# Side-chain replacements in a minibinder for a Lichtheimia thioesterase domain

The target was a thioesterase domain-containing protein from Lichtheimia.

Target sequence: MKIDPGVLEDQPKLKEMLDQFVGCRDDRSSWEYSLYPSLTLKHASSTKLVWEFNVEKQHCNMTGNVHGGCVASLVDECSGFAAFTHQGRNQWKNFGVSVNISASYLRGIPGGETARVEVTTERVGKTLANFYVKIFDAKDRLCYTGNHTVFCTDPKI

Starting minibinder: SDDDEEAYRRAFNAALDFVDDVIFAARKAGAASVTITITMVPVDDDDDDDDDDDDDVRYVAVIEVKYSS

Computed backbone of the complex, before any changes:
Amino acid sequence: MKIDPGVLEDQPKLKEMLDQFVGCRDDRSSWEYSLYPSLTLKHASSTKLVWEFNVEKQHCNMTGNVHGGCVASLVDECSGFAAFTHQGRNQWKNFGVSVNISASYLRGIPGGETARVEVTTERVGKTLANFYVKIFDAKDRLCYTGNHTVFCTDPKI
Amino acid sequence: SDDDEEAYRRAFNAALDFVDDVIFAARKAGAASVTITITMVPVDDDDDDDDDDDDDVRYVAVIEVKYSS
């Protein structure tokens, strides 16, 4: 996982959570762990993350496009950090647990392209958070959308 | 727990293996778009009197498919 210079300047909690996650590497291949070498965080604000994803051979199906399961994993993993830029009430301390992930498949992205993954925070509550995901190809066409509902695991005071 | 997280991940990853096949089938049938929704539901065995396997924590990945022309 790469992070562009200055992206985390005003995001100390996000930086903490990214550092913790990178330290938990697994030598087994799965969509979750195969994604991060190909991801770059380009932008982070209180309501938005923007990633770039380099589509490589291991991410593709037999037709040469991003595998449908890989798209679902991008929705999961790219939005999994988005709660940690939230300002105000309900600042989460720990990673949540995914309750629901949806993805809509509109257009395939072929291997060799760099995709843009935009995550918008719809809300961060005490118990639940919701994120919306858009994935664009190199021609800036909307290819996939996603929704991610996450349950807070922080201890209640 | 670590056992809960492993059970969760096994079920989720198994669901992901089928997503591409579902998309291909829907596209071949003429769908213009496909939406896959995965809901992770924890499942307890109703009857625990059998001790063959101590893995009581399980997850079911409920997969809903919607598609339109």

Every structure and every gain, loss or tie described here was computed, not measured.

## I38Y

With I38Y, binding was predicted to be compromised relative to the starting design, the first template. The binder's Ile38 had paired its backbone with the target's Ile101, joining strand to strand. The tyrosine variant could not be placed reliably, perhaps because the ring was too bulky there.

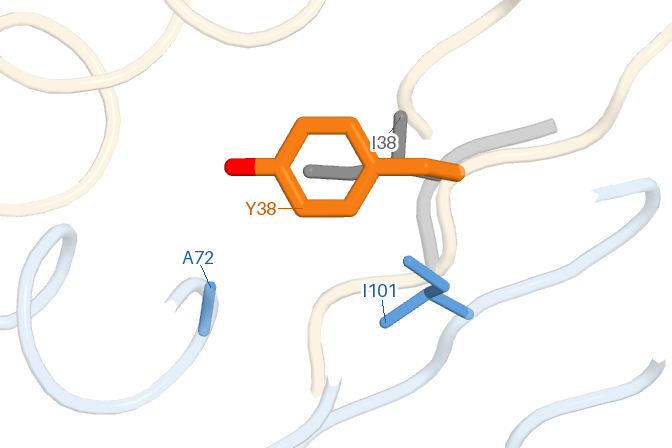
I38Y near the target's Ala72 and Ile101, with the old side chain gray, the new one orange and target residues blue. Only one of the repeated predictions is pictured each time, with dashes for its possible hydrogen bonds; the text counts only contacts that most of the models share.

## E5R/Y8H

The E5R/Y8H variant came out ahead in predicted affinity and became the template. In the binder's first helix, Glu5 had lacked a steady partner, whereas Arg5 hydrogen-bonded to the target's Thr153 and the backbone of Phe95 and Gly96. His8 kept the tyrosine's backbone hydrogen bond to target Ser98 and also touched Val97. Arginine's long reach and hydrogen-bond donors plausibly suited that loop, but either replacement could have driven the gain.

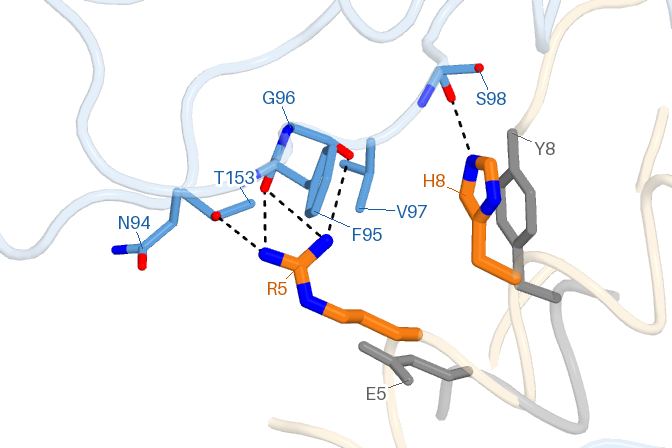
E5R/Y8H beside target residues Phe95, Gly96, Val97, Ser98 and Thr153.

## F12R

For F12R, the prediction was reduced binding. Phe12, on the same helix, had rested against the target's Asp76 and Ile101. Arginine kept the Ile101 contact and formed salt bridges with Glu32, Asp76 and Glu77, while the binder's Asn13 lost its hydrogen bond to Glu32. The new charge pairs may not have repaid the cost of shedding water.

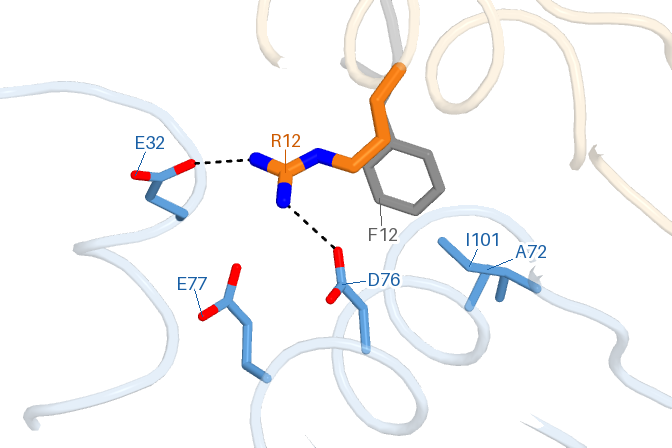
F12R among the target's Glu32, Asp76, Glu77 and Ile101.

## V19F

V19F gave a far worse binder in the model. The binder's helical Val19 had nestled against target Gly68, Gly69 and Tyr105. No trustworthy complex emerged with phenylalanine, so there were no new contacts to explain the drop.

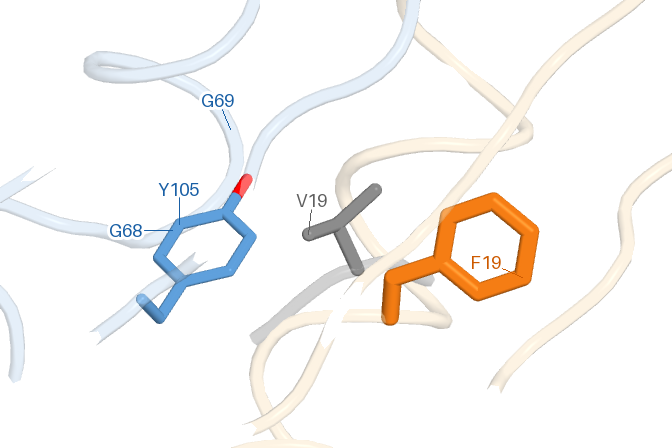
V19F next to the target's Gly68, Gly69 and Tyr105.

## A7S

Carrying A7S, the binder improved in predicted binding, and this variant became the template. Neither alanine nor serine at this helix position touched the target consistently, so the contacts left the gain unexplained.

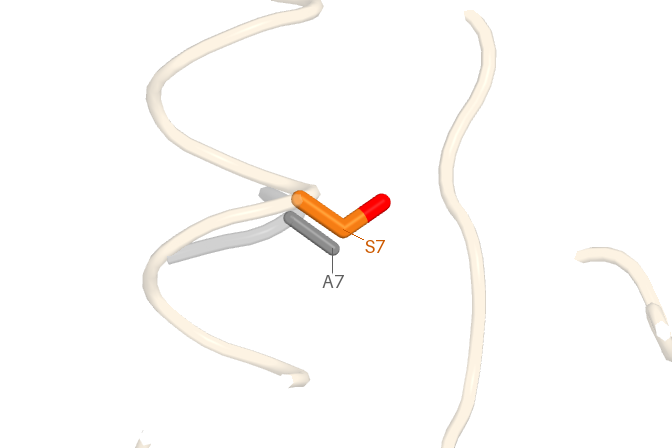
A7S, with no target residue close enough to draw.

## F12R/S68H

Given F12R/S68H, the binder was expected to bind far worse. Phe12 had covered the target's Asp76 and Ile101, while Ser68, on the binder's second strand, had no lasting target contact. The variant's position was too uncertain to show what either new side chain did.

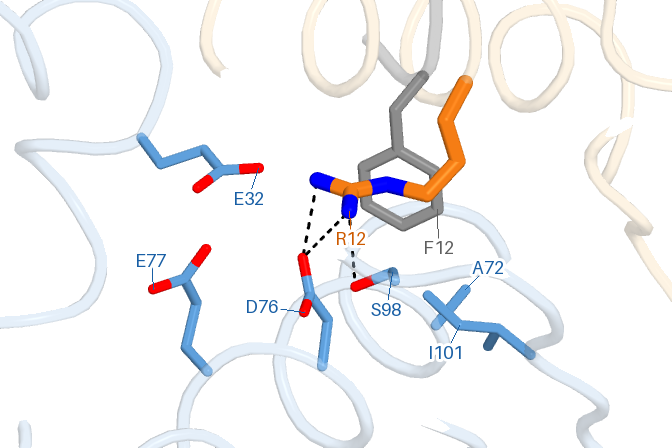
F12R near target residues Glu32, Asp76, Glu77 and Ile101.

## F12R

With F12R alone on the Ser7 template, predicted binding was severely compromised. Arg12 gave up the phenylalanine's contacts with target Asp76 and Ile101 and paired only with Glu32. The binder's Arg5 also lost its bond to target Gly96, and Leu16 its contact with Gly69, suggesting a less snugly seated helix.

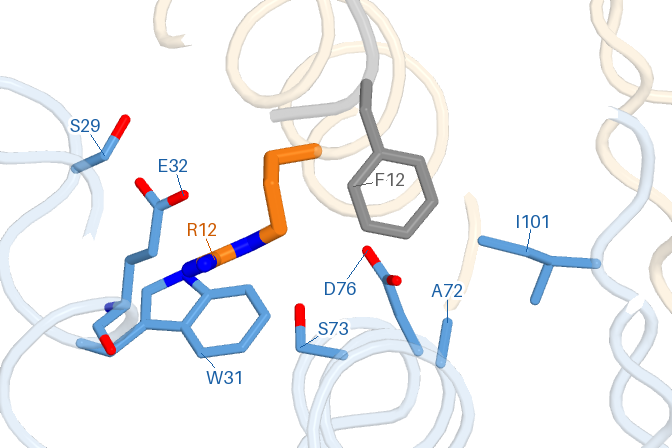
F12R with the target's Glu32, Asp76 and Ile101.

## V19F

On the Ser7 template, V19F came out far behind in computed affinity. Valine had again lain against the target's Gly68, Gly69 and Tyr105, and again the phenylalanine variant found no dependable placement.

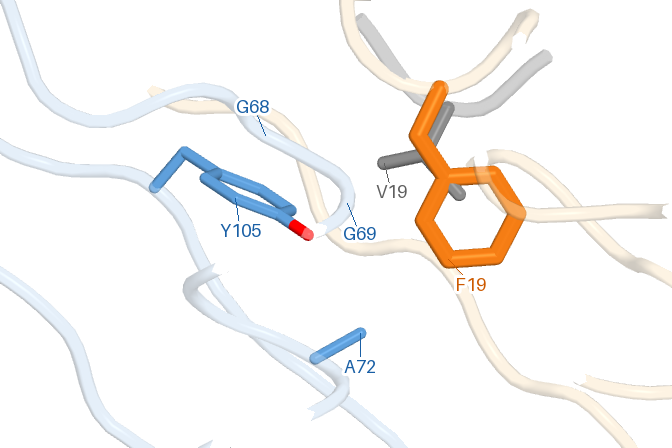
V19F beside target residues Gly68, Gly69, Ala72 and Tyr105.

## R5A/D20G

The prediction for R5A/D20G was sharply reduced binding, with no reliable complex. The binder lost the side chains of Arg5, which had held the target's Phe95 loop, and Asp20, which had hydrogen-bonded to Asn61 and the Gly68 backbone. Glycine also tends to loosen helices. Any of these losses could have mattered.

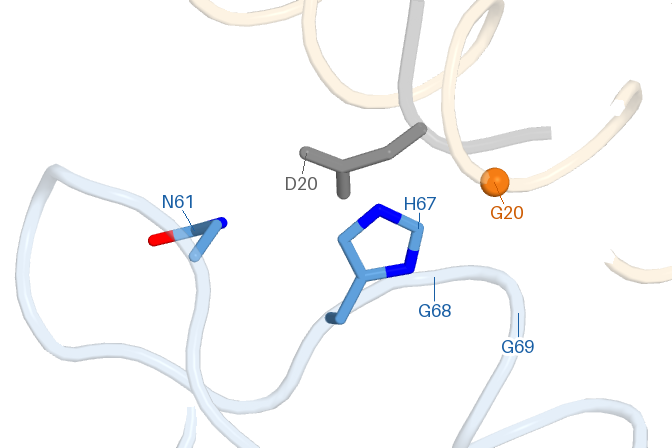
D20G near the target's Asn61, His67 and Gly68.

## R5T/E6R/F12S/L16R

R5T/E6R/F12S/L16R made a much poorer binder by prediction, and its placement was uncertain. Glu6 had no steady partner, but the other replacements shortened Arg5, removed the Phe12 ring and put a charge where Leu16 had met the target's Trp31 and Gly69. Much of the helix's binding face changed at once, so no single cause could be assigned.

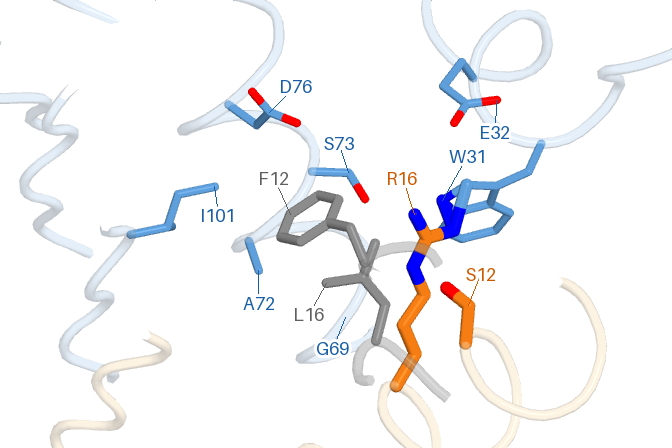
F12S and L16R facing target residues Trp31, Gly69, Asp76 and Ile101.

## V19F/D44R

Carrying V19F/D44R, the binder improved in modelled binding and became the template. Phe19 kept the valine's contacts with target Gly68, Gly69 and Tyr105 and reached Ala72, while the binder's Asp20 gained a hydrogen bond to His67. Glycines leave a surface on which a ring can lie flat, yet V19F alone had fared badly on this very template. The difference was D44R, in an acidic binder loop with no steady target contact before or after, and the contacts did not reveal how it helped.

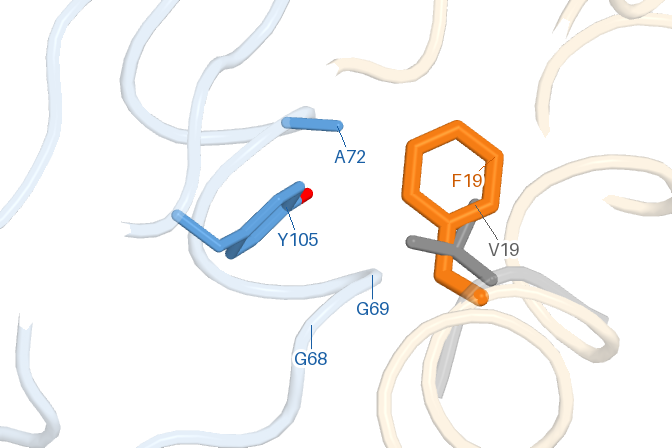
V19F against the target's Gly68, Gly69, Ala72 and Tyr105.

## D4A/F12M/F19I/K66E

Given D4A/F12M/F19I/K66E, the binder was predicted to bind less well. Met12 kept the target's Ile101 but lost Asp76, and Ile19 no longer reached Ala72. Binder positions 4 and 66 had no steady contacts in either form. Reduced coverage from losing both rings was a plausible cause, though no replacement was isolated.

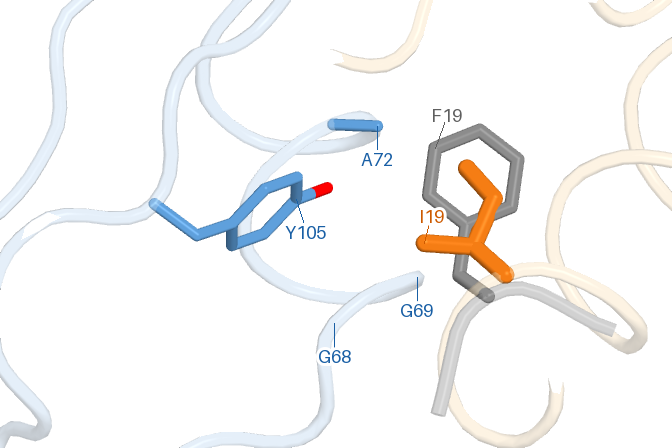
F19I near target residues Gly68, Gly69, Ala72 and Tyr105.

## F12R/M40F/D48H/S68H

With F12R/M40F/D48H/S68H, predicted binding improved, making this the new template. Arg12 exchanged the ring's packing for salt bridges with the target's Glu32, Asp76 and Glu77. On the binder's first strand, Phe40 kept the methionine's backbone pairing with target Val99 and leaned on Ser98 and Ile101. Positions 48 and 68 still had no steady contacts.

Phe40 may have taken over covering Ile101, freeing position 12 to serve the acidic patch. That would fit the earlier losses with F12R, but the template had also changed, and the pair was never tried alone.

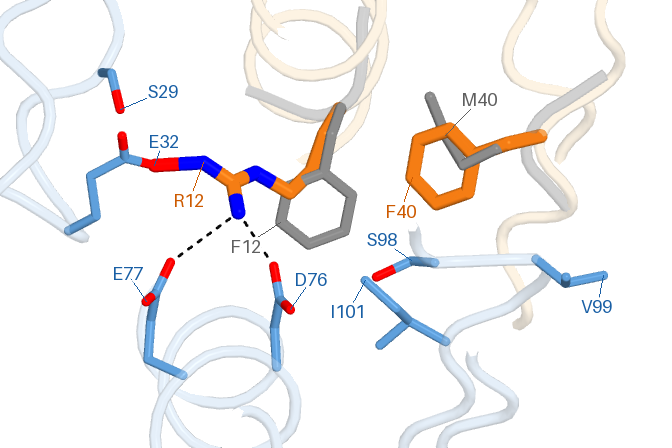
F12R and M40F with the target's Glu32, Asp76, Glu77, Ser98, Val99 and Ile101.

## R10K/L16M

The R10K/L16M variant came out about even in predicted affinity, and the template stayed. Binder position 10 had no regular partner either way. Met16 touched the target's Ala72 and Ser73 instead of Trp31 and Gly69, apparently trading one uncharged fit for a comparable one.

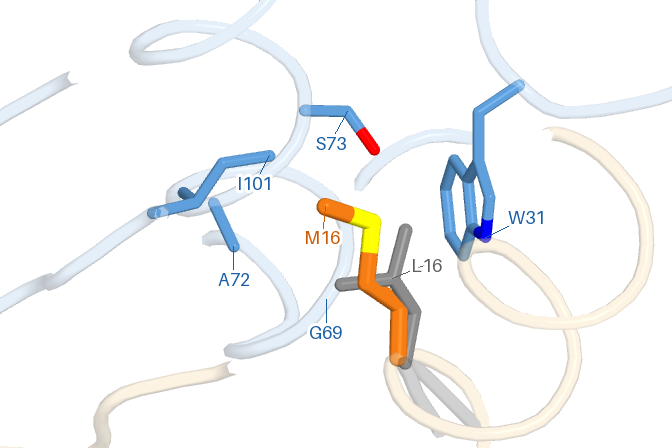
L16M among target residues Trp31, Gly69, Ala72 and Ser73.

## R10E/R12M

For R10E/R12M, the prediction was essentially no change in binding, so neither replacement was kept. Glu10 made no steady contact. Met12 gave up the salt bridges and settled against the target's Asp76 and Ile101, while the binder's Ile38 and Thr39 gained hydrogen bonds to Asn100. Packing and extra strand bonds seemed able to stand in for the charge pairs.

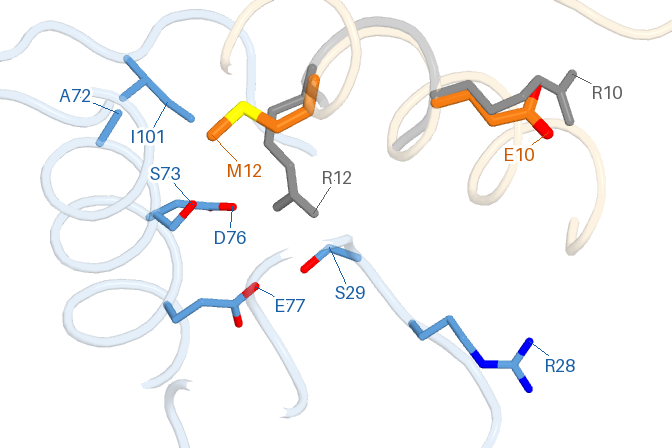
R10E/R12M with the target's Arg28, Asp76, Glu77 and Ile101.

## L16K/F40L

L16K/F40L gave a far weaker binder in the prediction. Lys16 left the target's Trp31 and Gly69, touched Ala72, hydrogen-bonded to Ser73 and formed a salt bridge with Asp76. Leu40 kept the backbone pairing but lost Ile101. Partly burying a charge, uncovering Ile101, or both could have outweighed the new polar bonds.

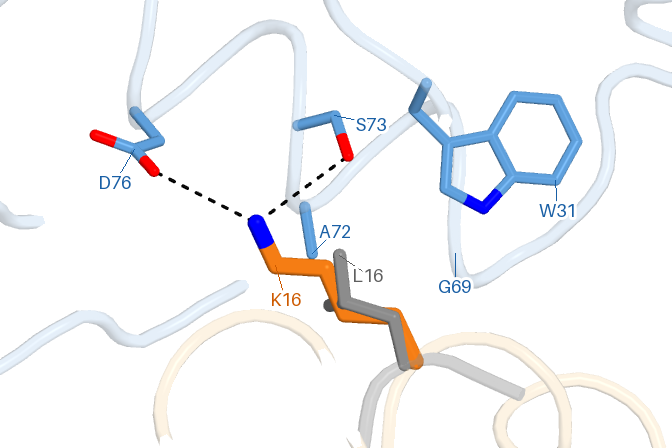
L16K near target residues Trp31, Gly69, Ala72, Ser73 and Asp76.

## What the predictions favored

The best design overall was the F12R/M40F/D48H/S68H variant, which also carried E5R, A7S, Y8H, V19F and D44R. Its modelled interface was confident, and its predicted binding was far better than the starting design's.

Final sequence: SDDDRESHRRARNAALDFFDDVIFAARKAGAASVTITITFVPVRDDDHDDDDDDDDVRYVAVIEVKYHS

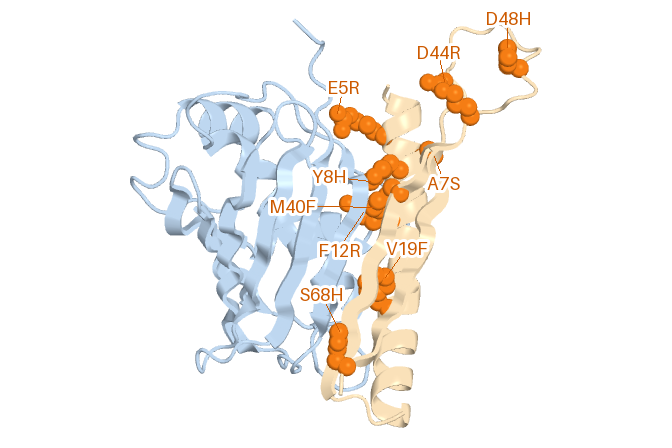
The final complex, with the target pale blue, the binder pale orange and side chains that differ from the start as orange spheres.

The predictions favored a strand and a helix working together. Binder residues 34, 36, 38 and 40 paired their backbones with the target strand running from Val99 to Tyr105. Isoleucine was preferred to tyrosine at 38, and the best design had phenylalanine at 40 covering target Ile101.

Along the helix, the favored set was Arg5 for the backbone of the target's Phe95 loop, His8 for Val97 and Ser98, and Asp20 for Asn61 and Gly68. Position 16 accepted uncharged leucine or methionine, and Ile23 lay against target Tyr105. Two choices depended on context: Phe19 over Gly68 and Gly69 came out ahead only with Arg44 present, and Arg12 at the acidic patch only in the variant that brought in Phe40, where methionine did about as well.

Variants that shortened Arg5, stripped Asp20 or put a positive charge at 16 fared badly, though always alongside other replacements. Added salt bridges alone were no assurance of better predicted binding, and the stronger designs kept the target's nonpolar surface covered.